Target, a HepT-like domain-containing protein from Clostridia: MNSRYLTLSGRIKQEISEIKMCIERAKKAWIRAKESSDPLYLDSVALNLHDFYSGLERVFELIAENVNETKSTGGNWHQELLRQMATEIPKIRPF

Starting binder, a nanobody (VHH) of 113 residues: DVQLQASGGGSVQAGGSLRLSCVASQNIFDFYVMGWYRQVPGSQRERVALIGNSGTTYAGSVEGRFTISRDNAKNSIYLQMNNLKPEDSAVYYCRAISDGSYWGQGTQVTVSS

Predicted starting complex, target first:
């Protein structure tokens, strides 16, 4: 396996892990916001959603930065990356 | 039971700086959000700054002067307060939420002109 793909895969796995944390926190805070008048729970939802979208943007930037550098290899790395994302992300339910 | 230990308050002249610290008794990864609030006598506690995983938000009156940060390895958040004004004088509280809501002990900040 190309060492560049191992490094990219590792960076994206870390970003996906952080994205999962953010969405889980947002979901938990949303449940509490429906039960509480404390505005902090809604603030928590907003901050964790912001971090979720920022995390997605970083993943897409990583993909975009590396697409041109890999097209001469003919590899299927972006299909593998998208499959990894689909495996890691589909457990996250929308709000 | 979650404990939050706030420290770093004190007296400074206007234009000065202070750094507040808040150490949690558990892994701060488990909180949905942490932050700093302040209270002037006769008022409700007001939000100063909040921090999630990396995102932050600030009250307009402190934006550009205060910086919230976190250090997961030390289970801590911080508030760097620069260019302090007499209006920043208050008791500062750190706060965290998860399934419960937790407050630290207050730490007094006094800014004299």
């Amino acid at each position: 396996m190309n060492s560049r793909y191992l490094t990219l895969s590792g960076r994206i796995k870390q970003e996906i892990s952080e994205i999962k944390m953010c969405i889980e926190r947002a979901k938990k805070a949303w449940i509490r916001a429906k039960e509480s008048s404390d505005p902090l729970y809604l603030d928590s939802v907003a901050l964790n959603l912001h971090d979720f979208y920022s995390g997605l943007e970083r993943v897409f930037e990583l993909i975009a930065e590396n697409v041109n550098e890999t097209k001469s290899t003919g590899g299927n790395w972006h299909q593998e990356l998208l499959r990894q994302m689909a495996t890691e992300i589909p457990k996250i339910r929308p709000f | 039971d979650v404990q939050l230990q706030a420290s770093g308050g004190g007296s400074v002249q206007a234009g000065g700086s202070l750094r507040l610290s808040c150490v949690a008794s558990q892994n701060i990864f488990d909180f949905y959000v942490m932050g700093w609030y302040r209270q002037v006598p006769g008022s409700q506690r007001e939000r100063v700054a909040l921090i999630g995983n990396s995102g932050t938000t600030y009250a307009g009156s402190v934006e550009g002067r205060f910086t919230i940060s976190r250090d997961n390895a030390k289970n801590s958040i911080y508030l760097q307060m620069n260019n302090l004004k007499p209006e920043d004088s208050a008791v500062y509280y750190c706060r965290a939420i998860s399934d419960g809501s937790y407050w630290g002990q207050g730490t007094q900040v006094t800014v004299s002109s």

The site was mostly helical. It included an acidic group of target residues (Glu15, Glu18, Asp43, Asp51 and, in a loop, Asp38), the basic Arg25, Arg32 and Arg58, and nonpolar surface from Leu40, Tyr41 and Leu47. The nanobody approached it with all three CDR loops and framework Arg47. Residues were numbered sequentially along each chain, without an antibody numbering scheme.

Binding was never measured; every structure and outcome here came from computational prediction. Each candidate was built from the best design so far, called the reference, and compared with it.

## Candidate 1: p.Ile97Glu

The CDR3 change p.Ile97Glu was predicted to weaken binding. The binder's Ile97 had rested against target Leu40 and Tyr41, and with glutamate there the complex could not be modelled reliably. In this background, trading a branched hydrocarbon for a carboxylate may have cost nonpolar contact that nothing else replaced. The starting design remained the reference.

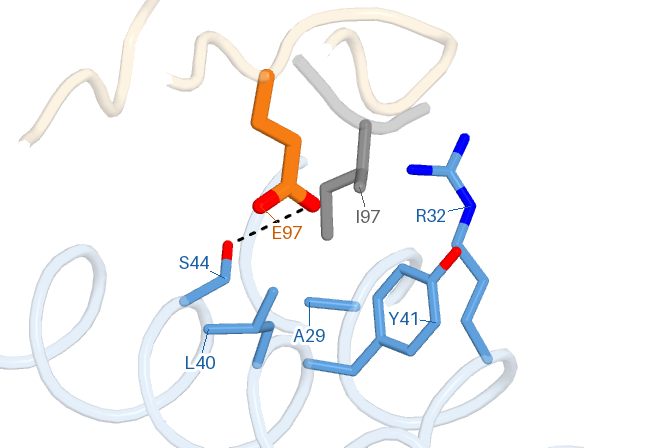
The p.Ile97Glu site with target Arg32, Leu40 and Tyr41, showing the old side chain in gray, the new one in orange and target residues in blue. The close-ups each come from a single predicted structure, whose polar contacts are dashed; some don't hold up in repeat predictions, and the text doesn't count them.

## Candidate 2: p.Gly52Asp

With p.Gly52Asp in CDR2, predicted affinity decreased sharply. The binder's Gly52 had only grazed target Leu47 and Asp51, and the variant gave no dependable placement. A side chain may not have fitted here, and a negative charge near Asp51 could have added repulsion. The change was dropped.

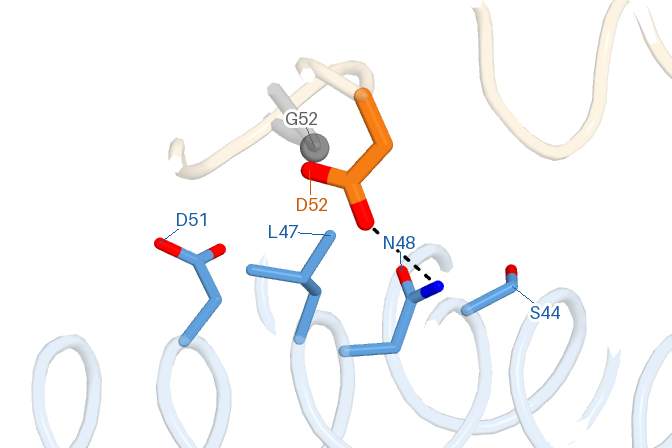
The p.Gly52Asp site near target Leu47, Asn48 and Asp51.

## Candidate 3: p.Asp99Gln

The p.Asp99Gln candidate, altered in CDR3, was level with the reference by the score. Binder Asp99 had made a backbone hydrogen bond with target Arg32. Glutamine kept it, added another hydrogen bond and lay against the arginine. These extra contacts brought no apparent gain, and Asp99 stayed.

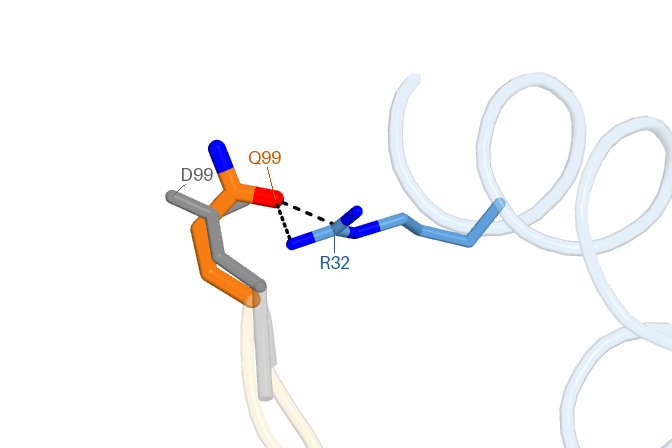
The p.Asp99Gln site beside target Arg32.

## Candidate 4: p.Val33Ser

In CDR1, p.Val33Ser was expected to hurt binding. The binder's valine had sat against target Leu40 and Ser44, whereas the serine variant could not be positioned with confidence. A small hydroxyl side chain was probably a poor substitute for two methyl groups next to a leucine. Val33 was retained.

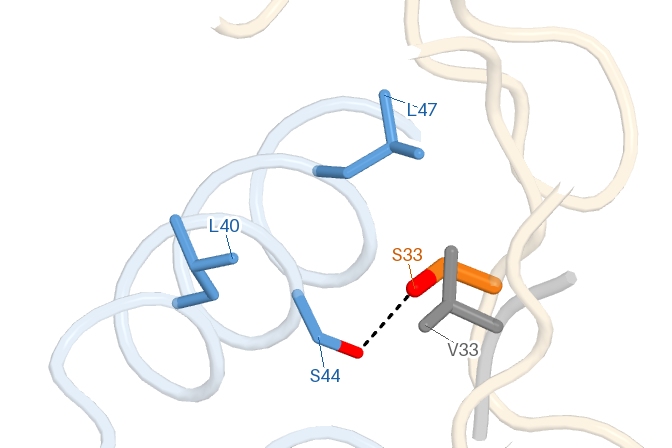
The p.Val33Ser site with target Leu40, Ser44 and Leu47.

## Candidate 5: p.Gly52Ile

The p.Gly52Ile candidate was predicted to bind far worse. Glycine's faint contact with target Leu47 and Asp51 again gave way to an unreliable model. Since both a charged and a nonpolar replacement had fared badly, charge alone could not be the explanation. Binder position 52 more likely needed glycine's small size or backbone flexibility, and the reference stood.

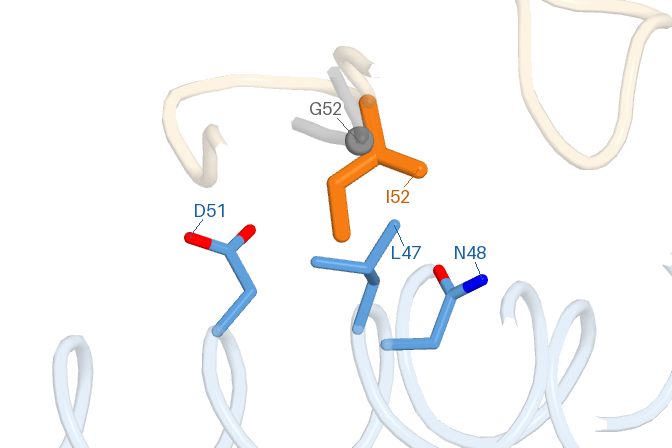
The p.Gly52Ile site facing target Leu47, Asn48 and Asp51.

## Candidate 6: p.Ser101Lys

Predicted affinity was essentially unchanged by p.Ser101Lys in CDR3. Binder Ser101 had scarcely reached target Tyr41, while the longer lysine lay against that ring and formed a salt bridge with target Asp38. In CDR2, however, binder Asn53 lost its close contact with target Asp51, and binder Ser54 lost its hydrogen bonds to the same residue. Gains and losses may have cancelled, and the change was not kept.

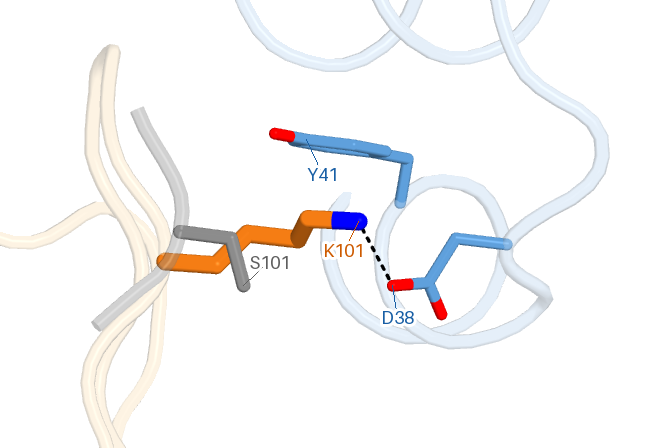
The p.Ser101Lys site with target Asp38 and Tyr41.

## Candidate 7: p.Ser54Tyr

The CDR2 change p.Ser54Tyr was expected neither to help nor to hurt. The binder's serine had hydrogen-bonded to target Asp51 through both backbone and side chain. Tyrosine kept the backbone bond, leaned on Asp51 and reached target Glu18 with a new hydrogen bond, while binder Asn53 lost its packing against Asp51. The position evidently had room for a large residue, but the exchange looked even, and the reference was unchanged.

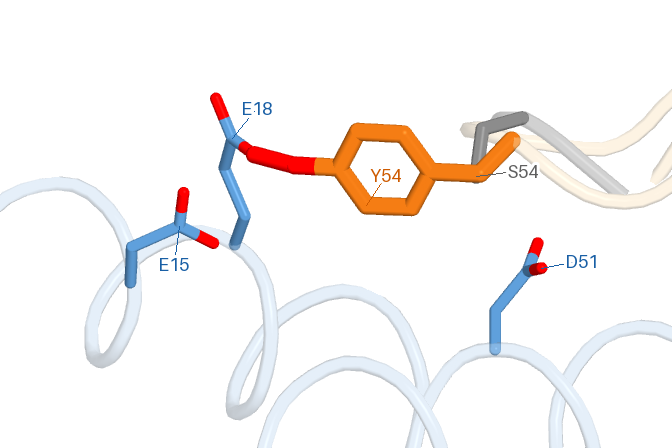
The p.Ser54Tyr site among target Glu15, Glu18 and Asp51.

## Candidate 8: p.Asn53Thr

By the score, p.Asn53Thr in CDR2 was comparable to the reference. Binder Asn53 had touched target Cys22 and Asp51 and made a backbone hydrogen bond with the latter. Threonine gave up the packing, preserved the backbone bond and gained a hydrogen bond to target Arg25. Either small polar residue seemed adequate, and asparagine stayed.

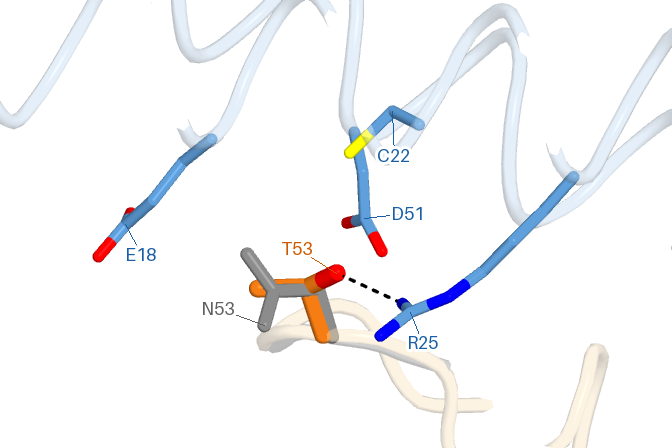
The p.Asn53Thr site with target Cys22, Arg25 and Asp51.

## Candidate 9: p.Ser54Arg

The change p.Ser54Arg was predicted to strengthen binding. In place of serine's hydrogen bonds to target Asp51, the binder's arginine formed salt bridges with target Glu15 and Glu18. It also lay against target Arg58, bringing two positive charges close, and binder Asn53 lost its packing against Asp51. Pairing with the glutamates apparently outweighed these costs, offering something that neutral tyrosine had not. This candidate became the reference.

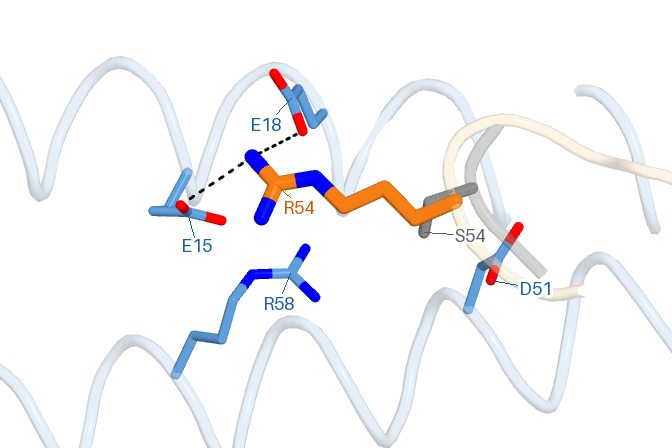
The p.Ser54Arg site surrounded by target Glu15, Glu18, Asp51 and Arg58.

## Candidate 10: p.Tyr32Ser

Made in CDR1 of the Arg54 reference, p.Tyr32Ser was far inferior by the score. The binder's tyrosine had spread across target Arg25, Lys28 and Ala29, with a backbone hydrogen bond to target Asn48. No trustworthy complex emerged with serine. Removing the ring without any other adjustment probably left too little contact along this helix, and the change was discarded.

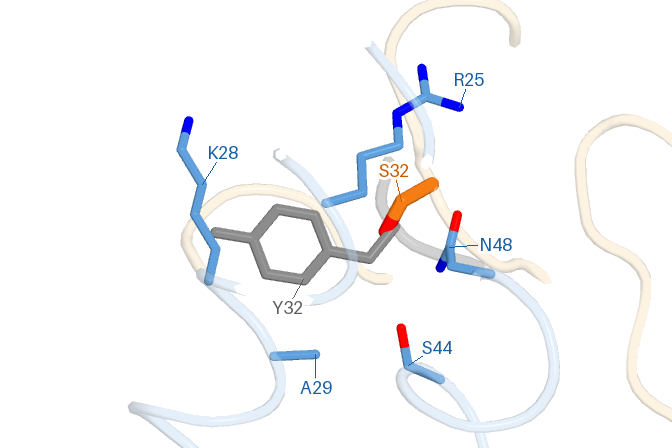
The p.Tyr32Ser site with target Arg25, Lys28, Ala29 and Asn48.

## Candidate 11: p.Phe29Leu

Predicted affinity increased with p.Phe29Leu in CDR1. In the reference, binder Phe29 had touched target Met21 and made a backbone hydrogen bond with target Arg25, and leucine did the same. The contacts therefore did not explain the gain. Leu29 joined Arg54 in the new reference.

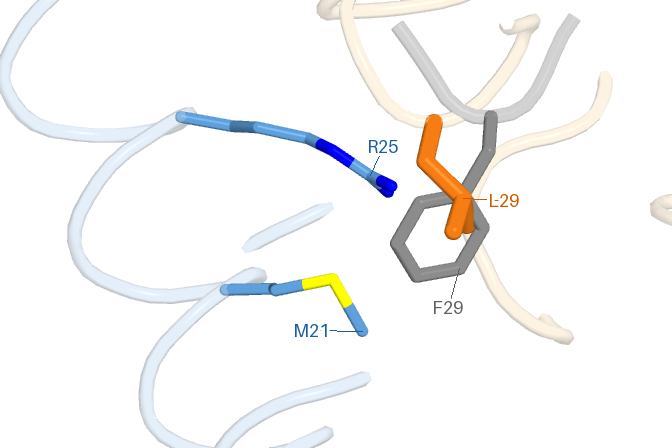
The p.Phe29Leu site next to target Met21 and Arg25.

## Candidate 12: p.Tyr32Ser

Repeated with Leu29 present, p.Tyr32Ser was predicted to bind much worse. Binder Tyr32 had now been in contact with target Tyr41 as well as Arg25, Lys28 and Ala29, with backbone hydrogen bonds to target Ser44 and Asn48. The serine variant again lacked a credible placement. The nearby leucine evidently did not compensate for the missing ring, and the reference held.

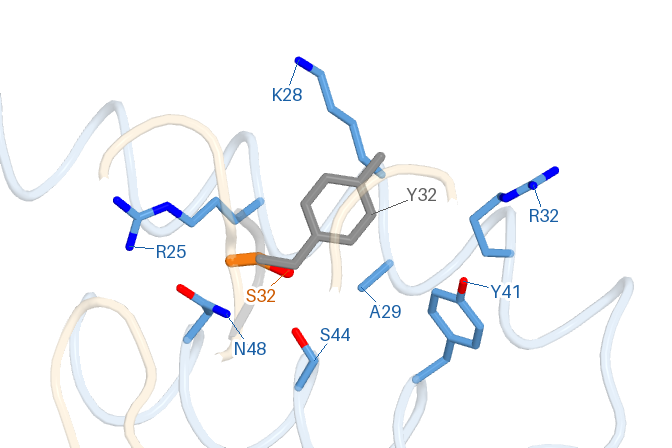
The p.Tyr32Ser variant laid onto the earlier design's pose, with target Arg25, Lys28, Ala29, Tyr41, Ser44 and Asn48.

## Candidate 13: p.Ile97Glu

On the reference carrying Leu29 and Arg54, p.Ile97Glu caused a large decrease in predicted affinity. The binder's isoleucine had still covered target Leu40 and Tyr41, and the glutamate variant again could not be placed reliably. The two accepted changes had apparently done nothing to accommodate a charge here. The candidate was set aside.

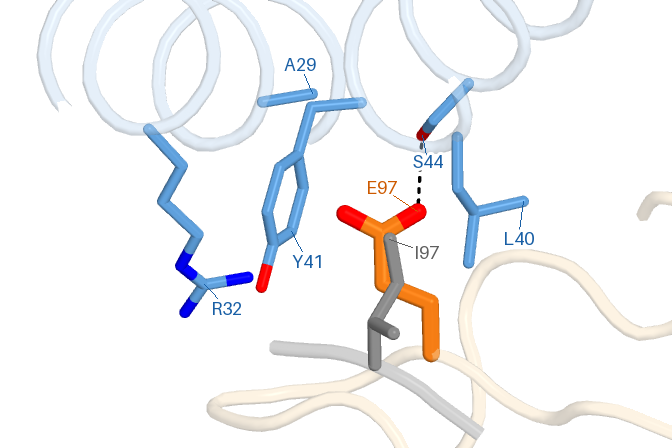
The p.Ile97Glu site with target Arg32, Leu40, Tyr41 and Ser44.

## Candidate 14: p.Tyr32Ser/p.Gly55Ala/p.Ile97Glu

The combination p.Tyr32Ser/p.Gly55Ala/p.Ile97Glu, with one change in each CDR, was superior by the score and became the reference.

Binder Ser32 lost tyrosine's contacts with target Lys28, Ala29 and Tyr41. It still touched target Arg25, kept the backbone hydrogen bond to Asn48 and bonded to Ser44 through its side chain. Binder Ala55 preserved glycine's backbone bond to target Asp51 and added contact with Leu47 and His50. Binder Glu97 lay against target Leu40 and Tyr41, as isoleucine had, and also formed a salt bridge with target Arg32.

Elsewhere, binder Leu50 gained contact with target Leu47, and the backbone bond of binder Ser98 moved from target Tyr41 to Arg32. Binder Arg54 lost its salt bridge to target Glu15.

Two of these changes had each been strongly unfavorable alone on the same reference, so their effects depended on context. Removing the tyrosine ring may have made room for glutamate to reach Arg32, or the alanine may have steadied a slightly shifted fit. Neither Ala55 alone nor any pair was tried, so no single change could be credited.

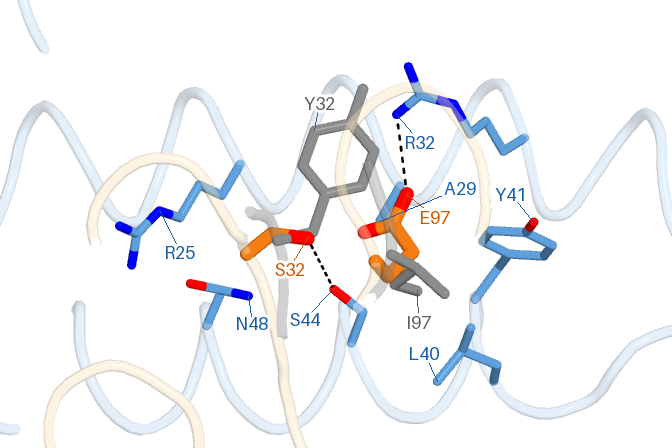
The p.Tyr32Ser and p.Ile97Glu sites with target Arg25, Arg32, Leu40, Tyr41, Ser44 and Asn48.

## Candidate 15: p.Arg54Thr

In CDR2, p.Arg54Thr was expected to hurt binding. In the new reference, binder Arg54 had a salt bridge to target Glu18, contact with Arg58 and a backbone hydrogen bond to Asp51. Threonine bonded only to Asp51, much as the original serine had, while binder Asp99 gained a backbone bond to target Arg32. Easing the repulsion from Arg58 seemingly did not repay the lost salt bridge. Arg54 was kept.

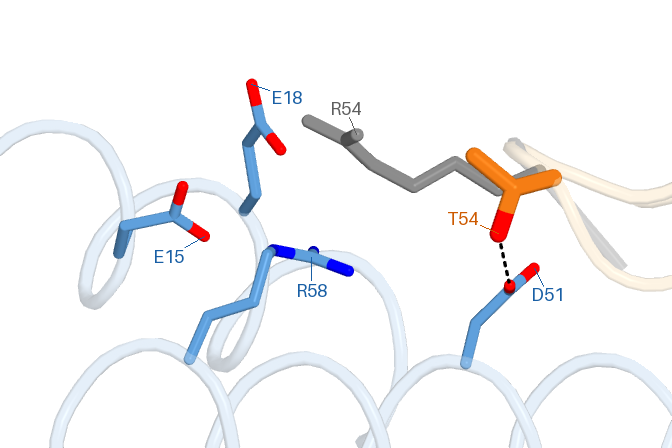
The p.Arg54Thr site with target Glu15, Glu18, Asp51 and Arg58.

## Candidate 16: p.Ser32Asp

The CDR1 change p.Ser32Asp was predicted to weaken binding greatly. The binder's aspartate stayed against target Arg25 and formed salt bridges with it and Lys28, but lost serine's hydrogen bonds to target Ser44 and Asn48. Binder Leu29 and Phe31 also lost their backbone bonds to Arg25, and binder Ala55 lost contact with target Leu47.

New framework contacts appeared, from binder Tyr37 to target Leu40 and Asp43 and from binder Arg47 to Asp43. The pattern suggested that the new charge pairs had drawn CDR1 out of its hydrogen-bonded position. The reference stayed as it was.

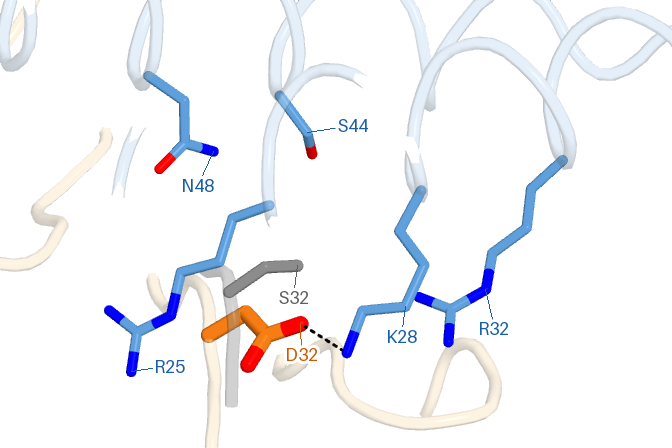
The p.Ser32Asp site with target Arg25, Lys28, Ser44 and Asn48.

## The resulting design

Candidate 14 was the best overall, carrying p.Phe29Leu/p.Tyr32Ser/p.Ser54Arg/p.Gly55Ala/p.Ile97Glu. It was predicted to bind far better than the starting nanobody, although confidence in its modelled interface was only moderate.

Final sequence: DVQLQASGGGSVQAGGSLRLSCVASQNILDFSVMGWYRQVPGSQRERVALIGNRATTYAGSVEGRFTISRDNAKNSIYLQMNNLKPEDSAVYYCRAESDGSYWGQGTQVTVSS

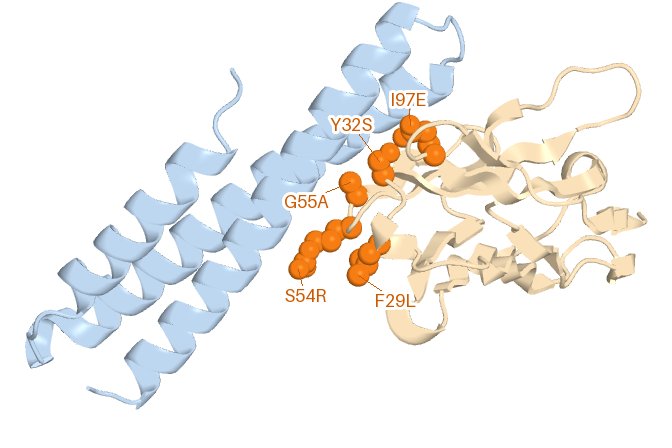
The whole final complex, with the target in pale blue, the binder in pale orange and the side chains that differ from the start as orange spheres.

## What the predictions favored

The predictions favored nonpolar contact with target Leu40, Tyr41 and Leu47, involving binder Val33, Leu50 and Ala55, together with well-placed charges. Binder Arg54 paired with target Glu18, and Glu97 with target Arg32. Binder Arg47 and Arg95, never varied, paired with target Asp43 and Asp38. Backbone hydrogen bonds tied CDR1 to target Arg25 and Asn48, and CDR2 to Asp51.

The preferred binder side chains were leucine over phenylalanine at 29, nonpolar valine at 33, glycine at 52 and a long, positive arginine at 54. Positions 32 and 97 worked either as tyrosine and isoleucine or, better, as serine and glutamate accompanied by Ala55. The substitutions tried at 53, 99 and 101 made little difference.

The changes to avoid were aspartate or isoleucine at 52, serine at 33, a short neutral residue in place of Arg54, aspartate at 32, and Ser32 or Glu97 introduced alone. Extra salt bridges brought no predicted benefit when established hydrogen bonds were lost along with them.